Engineer: How does a nanobody grip a surface where acidic side chains, lysines and exposed loop backbone lie close together? Each polar group it covers gives up water and needs a partner in return. The target is a bacterial Roadblock/LAMTOR2 domain-containing protein.

Target sequence: MAKLDQLIREIQTELGADFLYMEVVGSDGLSIAGANLTSLDVAAVAARLTMVVKLAGKVADKLNLGEVEENLITVDKGYSLMHELGDGSYFVVLGLARDAALGVARMLMKDYSEQLWDAIPR

Starting nanobody: EVQLVESGGGLVQAGESLRLSCAASGSSSPIKKAGWYRQPPGKQREGVAAIRSSGRTSYAESVKGRFAISKANAKNTVYLQMNSLRPEDTAVYYCKVGIETDWYWGQGTQVTVSS

Analyst: Every structure and outcome here is a computed prediction, and none comes from an assay. Numbering runs sequentially along each chain, not by an antibody scheme. Substitutions are always in the binder, and each design is compared with the incumbent, the best so far.

Engineer: Take R52Y/S53F/T101I. In CDR2, Arg52 forms salt bridges with target Glu67 and Glu84 and hydrogen-bonds to the Gly86 backbone, while Ser53's backbone bonds to Glu67. In CDR3, Thr101 lies against target Lys54 and Lys58.

Analyst: Predicted binding is far weaker, and no reliable pose emerges. Losing a positive charge beside the glutamates is a plausible cause, though any of the substitutions could contribute.

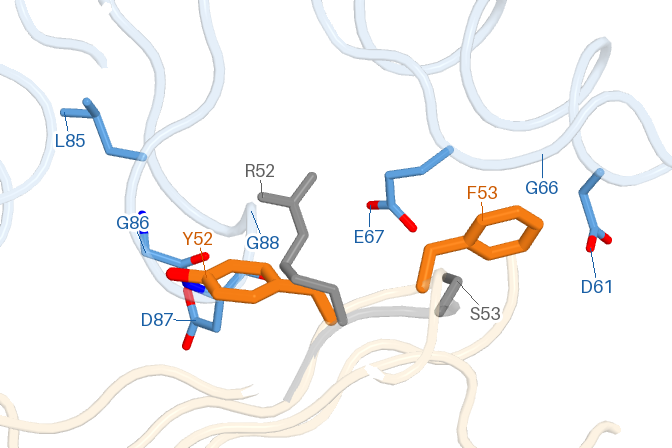
R52Y and S53F laid onto the earlier pose near target Glu67 and Gly86, with old side chains gray, new ones orange and target residues blue. The close-ups each come from a single predicted structure, whose polar contacts are dashed; the text goes by what most predictions agree on, which may be fewer bonds.

Engineer: What about G35H/T101Q? Gly35, in CDR1, just grazes target Asp87, and Thr101's backbone bonds to target Lys54.

Analyst: Predicted affinity decreases sharply. The complex cannot be modelled with confidence. Glycine has no side chain, so histidine may not fit in its place, but the glutamine's share is unknown.

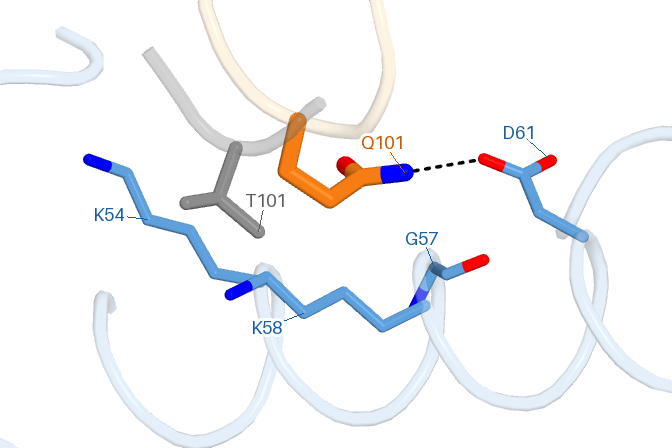
T101Q beside target Lys54, Lys58 and Asp61.

Engineer: G35R/R52T removes the arginine facing the target's glutamates and places one where glycine skims its Asp87.

Analyst: This is predicted to impair binding severely, leaving no trustworthy pose. Threonine probably cannot reach Arg52's partners, and Arg35 may be too bulky despite the acid nearby.

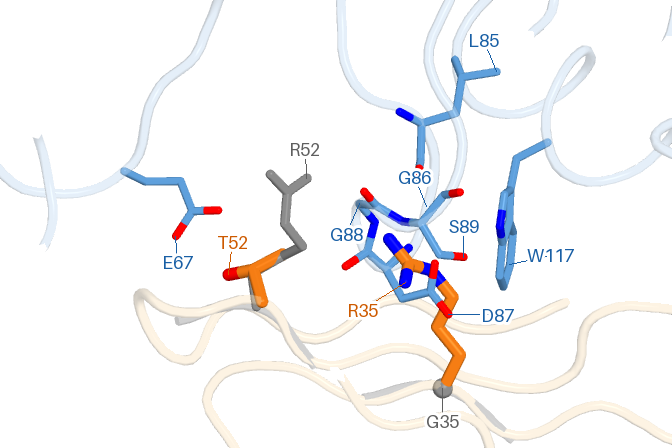
R52T and G35R laid onto the earlier pose near target Glu67 and Asp87.

Engineer: And K32R/G35L? Lys32, in CDR1, pairs with target Asp61, and Gly35 sits at the edge of target Asp87.

Analyst: Predicted binding is much weaker, with the binder's placement uncertain. Arginine preserves the charge at 32, so I suspect crowding by leucine more.

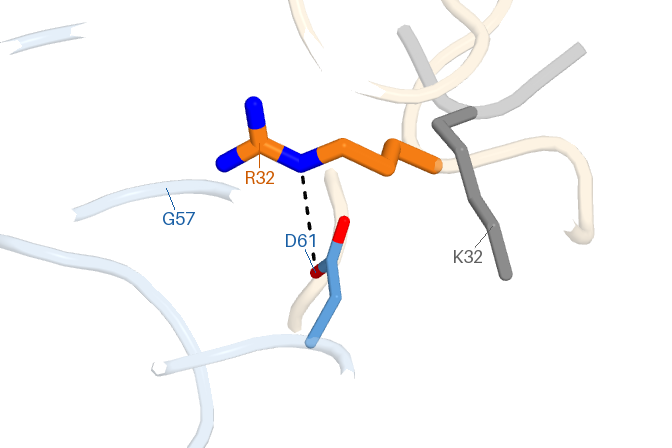
K32R near target Gly57 and Asp61.

Engineer: S53R/S54H replaces the CDR2 serines whose backbones hydrogen-bond to target Glu67.

Analyst: Predicted affinity decreases. Arg53 keeps its backbone bond and adds a salt bridge to target Asp61, while His54 rests on target Gly66 and Glu67 without its former bond. An extra charge pair evidently guarantees nothing, perhaps because binder Lys32 already serves that aspartate.

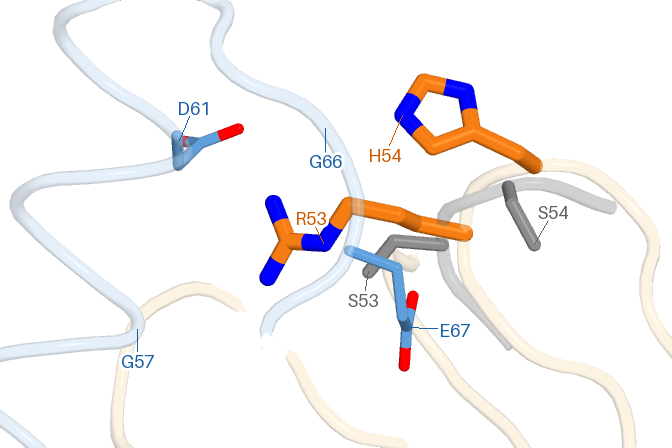
S53R and S54H near target Asp61, Gly66 and Glu67.

Engineer: K32R/R52K/T101L preserves the charges facing target Asp61 and the glutamates, and swaps the threonine against target Lys54 and Lys58 for leucine.

Analyst: Predicted binding is far weaker. Arg32 still pairs with Asp61, and Leu101 keeps the threonine's contacts while reaching target Leu55. Lys52, however, merely touches Glu67, without salt bridges or the bond to target Gly86. That suggests charge alone cannot replace arginine's branched set of hydrogen-bond donors.

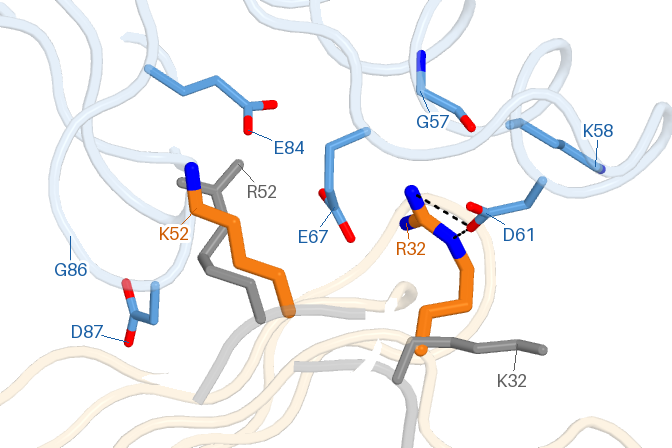
R52K and K32R near target Asp61, Glu67, Glu84 and Gly86.

Engineer: K32D/G35R reverses the charge paired with target Asp61 and replaces the glycine next to target Asp87.

Analyst: Predicted affinity decreases steeply, and the pose is unresolved. Repulsion between aspartates or crowding at 35 could each account for it.

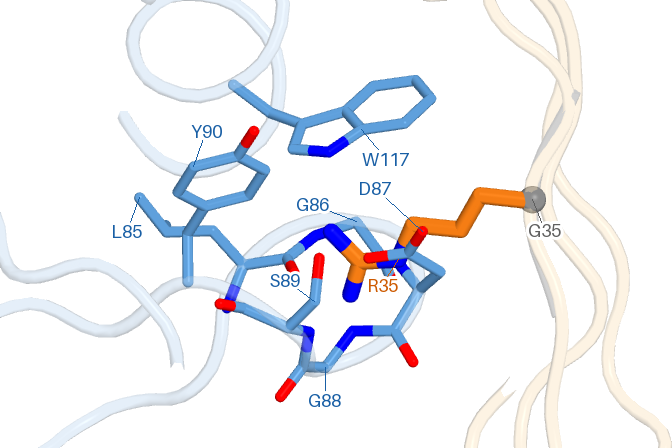
G35R laid onto the earlier pose near target Asp87 and Trp117.

Engineer: How does K32N/R52S fare? The old side chains bridge to target Asp61 and to Glu67 and Glu84, respectively.

Analyst: It is predicted to impair binding greatly, and no dependable pose remains. Short, neutral side chains probably leave those acids poorly compensated.

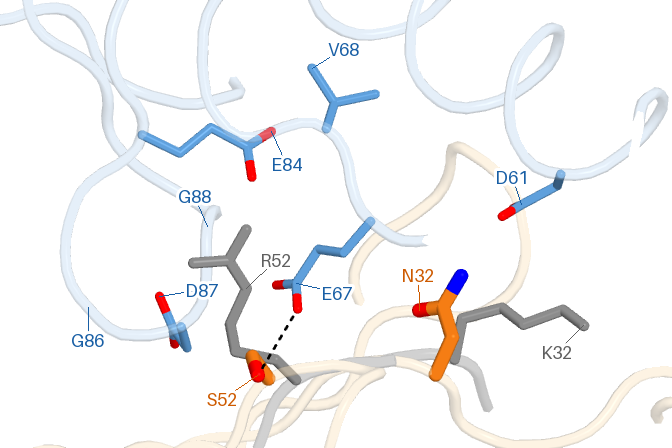
R52S and K32N near target Asp61, Glu67 and Glu84.

Engineer: Consider S58F/W103F. Ser58, in CDR2, has no lasting contact. Trp103, in CDR3, lies on target Ser27 and the Asp87–Ser89 loop.

Analyst: Predicted binding is stronger, making this the incumbent. Phe103 covers the same residues as tryptophan, and Phe58 settles against target Gly86 and Glu114. Binder Arg52 trades its Glu84 salt bridge for a bond to that residue's backbone. A flat ring over exposed glycine may add useful packing, though the substitutions are not tested separately.

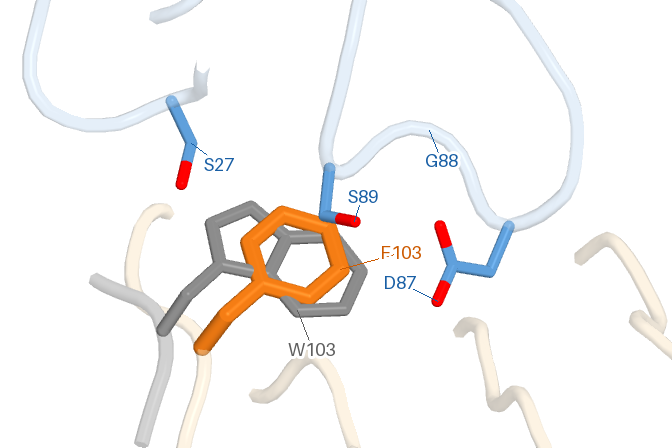
W103F against target Ser27, Asp87, Gly88 and Ser89.

Engineer: From there, G35R/R52Y/F103Y alters the glycine near target Asp87, the arginine bonded to the target's Glu84 and Gly86 backbone, and the ring on its loop.

Analyst: Predicted affinity decreases drastically, with no credible pose. Arg35 and Tyr52 each appear in earlier weakened designs, so this says little about Tyr103.

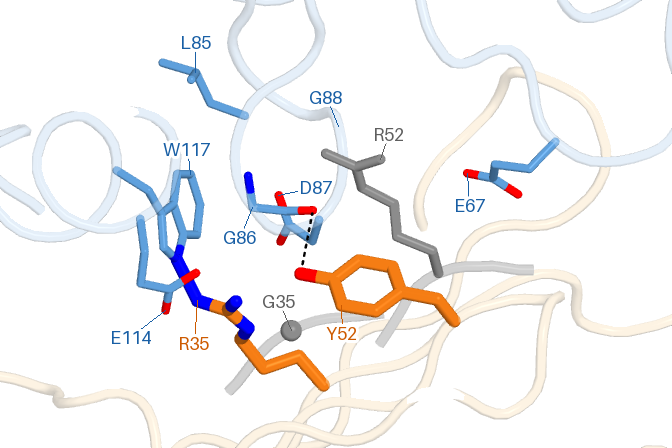
R52Y and G35R near target Glu67, Gly86 and Asp87.

Engineer: Next is K32V/A50Q/K96S. Lys32 pairs with target Asp61, CDR2's Ala50 nestles against target Gly86, Asp87 and Trp117, and CDR3's Lys96 bonds to target Ser89.

Analyst: Predicted binding is much weaker, and the docking is uncertain. Glutamine may overfill alanine's space, while valine and serine probably forfeit the lysines' polar contacts.

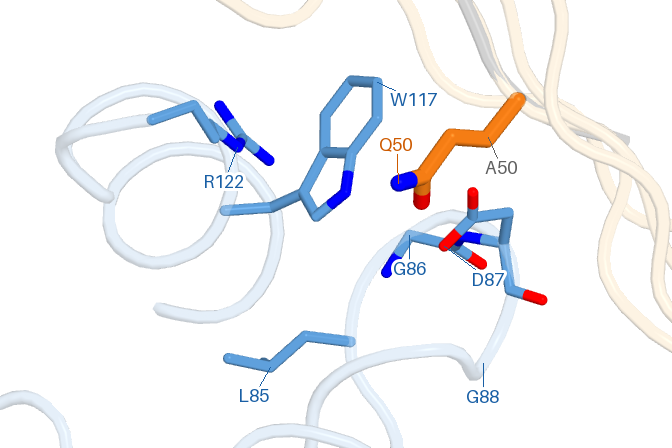
A50Q laid onto the earlier pose near target Gly86, Asp87 and Trp117.

Engineer: What of S54N/G98M/T101N? In the incumbent, Ser54 hydrogen-bonds to target Glu67, Gly98 in CDR3 has no steady partner, and Thr101 touches target Lys54.

Analyst: Predicted affinity increases, and all three are carried forward. Asn54 rests on Glu67, Asn101 on target Lys58, and Met98 finds no steady partner either. Binder Lys33 gains a salt bridge to Glu67 as Arg52 loses its own, and the backbones of binder Tyr59 and Glu61 bond to target Glu114 and Asp118. The gain may reflect a resettled interface; the substituted residues' own contacts don't explain it.

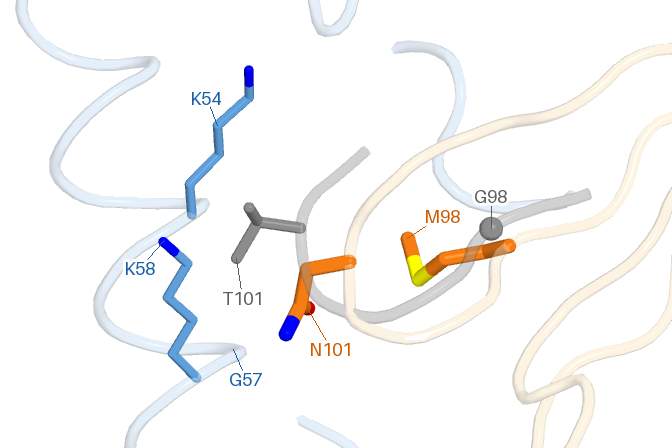
T101N and G98M near target Lys54 and Lys58.

Engineer: R52S/F58S/N101S puts serine in place of the arginine holding the target's backbone, the ring on its Gly86 and the asparagine at its Lys58.

Analyst: This is predicted to impair binding heavily, and the pose becomes unreliable. The starting design docks with Ser58, so losing Arg52 is the likelier cause, with Ser101's part unknown.

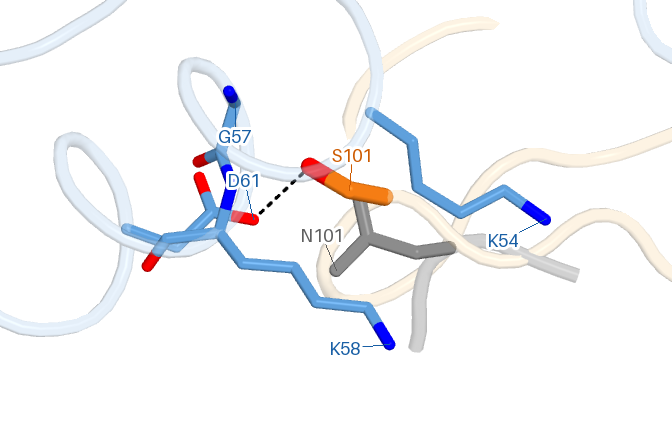
N101S near target Lys54, Lys58 and Asp61.

Engineer: And G35N/F103T? Gly35 brushes target Asp87, and Phe103 covers target Asp87, Gly88 and Ser89.

Analyst: Predicted binding is far weaker, without a convincing pose. Threonine lacks the ring's broad face, and even asparagine may be too large at 35.

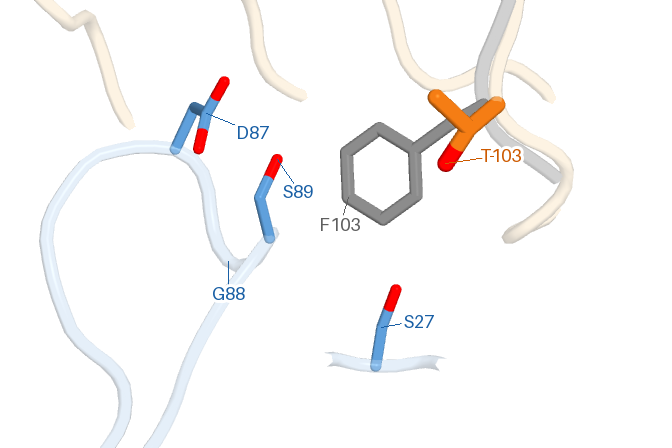
F103T laid onto the earlier pose near target Asp87, Gly88 and Ser89.

Engineer: K33M/A34V is in CDR1. Lys33 bridges target Glu67 and Glu84 and leans on Asp87, which Ala34 scarcely reaches.

Analyst: Predicted affinity decreases greatly. Met33 keeps only the Asp87 contact, and Val34 remains marginal. Binder Arg52 takes over the salt bridges but loses its bond to the Glu84 backbone. The acidic cluster seems to need a cation at 33 too, although valine could also disturb the fold.

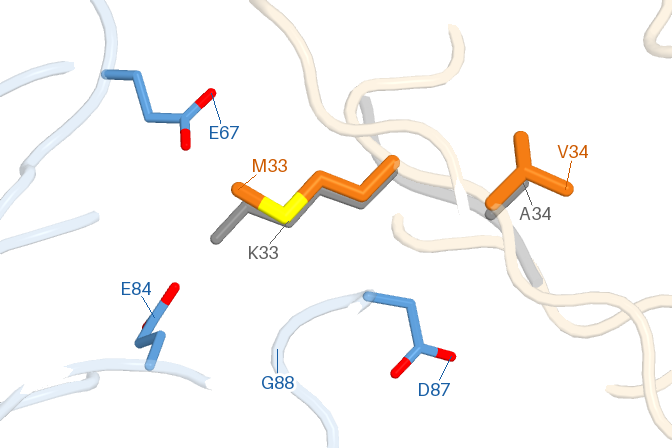
K33M and A34V near target Glu67, Glu84 and Asp87.

Engineer: K32N/K33H replaces the lysine paired with target Asp61 and the one between target Glu67 and Glu84.

Analyst: Predicted binding is weaker. Asn32 hardly reaches Asp61, His33 touches Glu67 and Asp87 without salt bridges, and binder Arg52 again pairs with the glutamates. Histidine is mostly neutral, so lost charge is a likely cause, though its polarity may suit this spot better than methionine does.

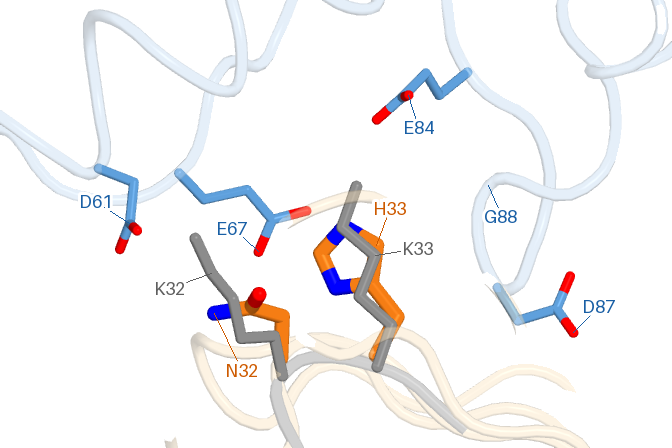
K33H and K32N near target Asp61, Glu67 and Asp87.

Engineer: What happens with K33R/E100D? Lys33 engages those same target glutamates, while Glu100, in CDR3, has no stable contact.

Analyst: The pair is predicted to improve binding and becomes the incumbent. Arg33 keeps lysine's partners, and Asp100 stays unengaged. Nearby, binder Asn101 bonds to target Asp61, and binder Asp102 pairs with target Lys54. Arginine may span the acids better, or the shorter aspartate may reposition CDR3.

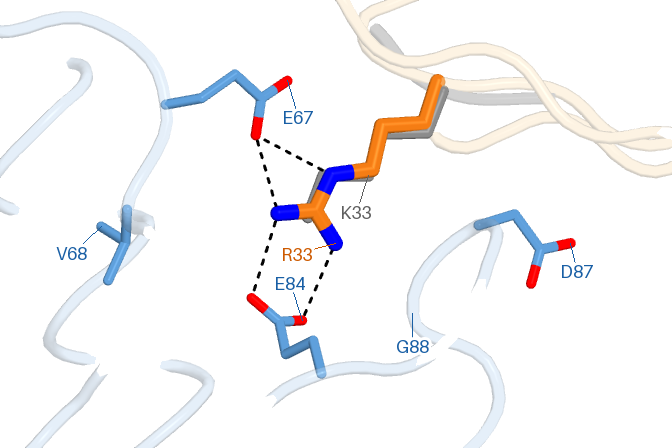
K33R near target Glu67, Glu84 and Asp87.

Engineer: Take F58K/K96Q/N101D. Phe58 lies on target Gly86, Lys96 bonds to target Ser89, and Asn101 touches target Lys54 and Lys58 while bonding to Asp61.

Analyst: Predicted affinity decreases sharply, and no pose is well supported. Asp101 might repel Asp61 despite the neighbouring lysines, but the ring and Lys96 disappear too, so the cause is unclear.

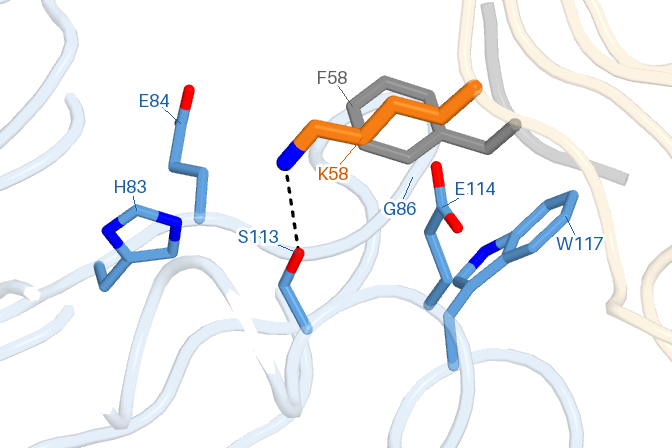
F58K near target Gly86, Glu114 and Trp117.

Engineer: Which design is best overall?

Analyst: The one carrying K33R/S54N/S58F/G98M/E100D/T101N/W103F. Its predicted binding is far stronger than the starting nanobody's, and its interface is modelled with confidence.

Final nanobody: EVQLVESGGGLVQAGESLRLSCAASGSSSPIKRAGWYRQPPGKQREGVAAIRSNGRTFYAESVKGRFAISKANAKNTVYLQMNSLRPEDTAVYYCKVMIDNDFYWGQGTQVTVSS

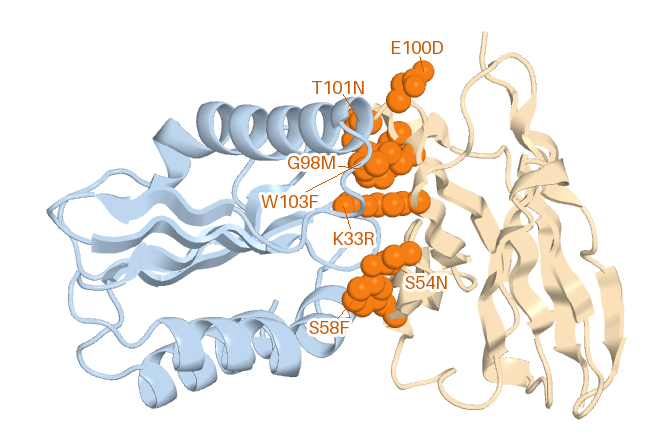
The whole final complex, with the target pale blue, the binder pale orange and side chains that differ from the start as orange spheres.

Engineer: So what does this target want from a binder?

Analyst: The predictions favor cations facing its acids: binder Lys32 at Asp61, and arginine or lysine at 33 between Glu67 and Glu84. They favor keeping binder Arg52, which bonds to the backbone of target Glu84 and Gly86. Around the target's Gly86–Ser89 loop, they favor small Gly35 and Ala50, phenylalanines at 58 and 103, and Lys96 as a hydrogen-bond donor. The best design also sets its Asn101 and Asp102 against the target's lysine-bearing helix and keeps framework contacts, Tyr37 to target Asp87 and Ser89, and Lys64 to target Glu114.

They disfavor adding a side chain at 35, replacing Arg52 even with lysine, and removing CDR1's positive charges. Every substitution comes in combination with others, so these preferences are inferred from patterns across designs.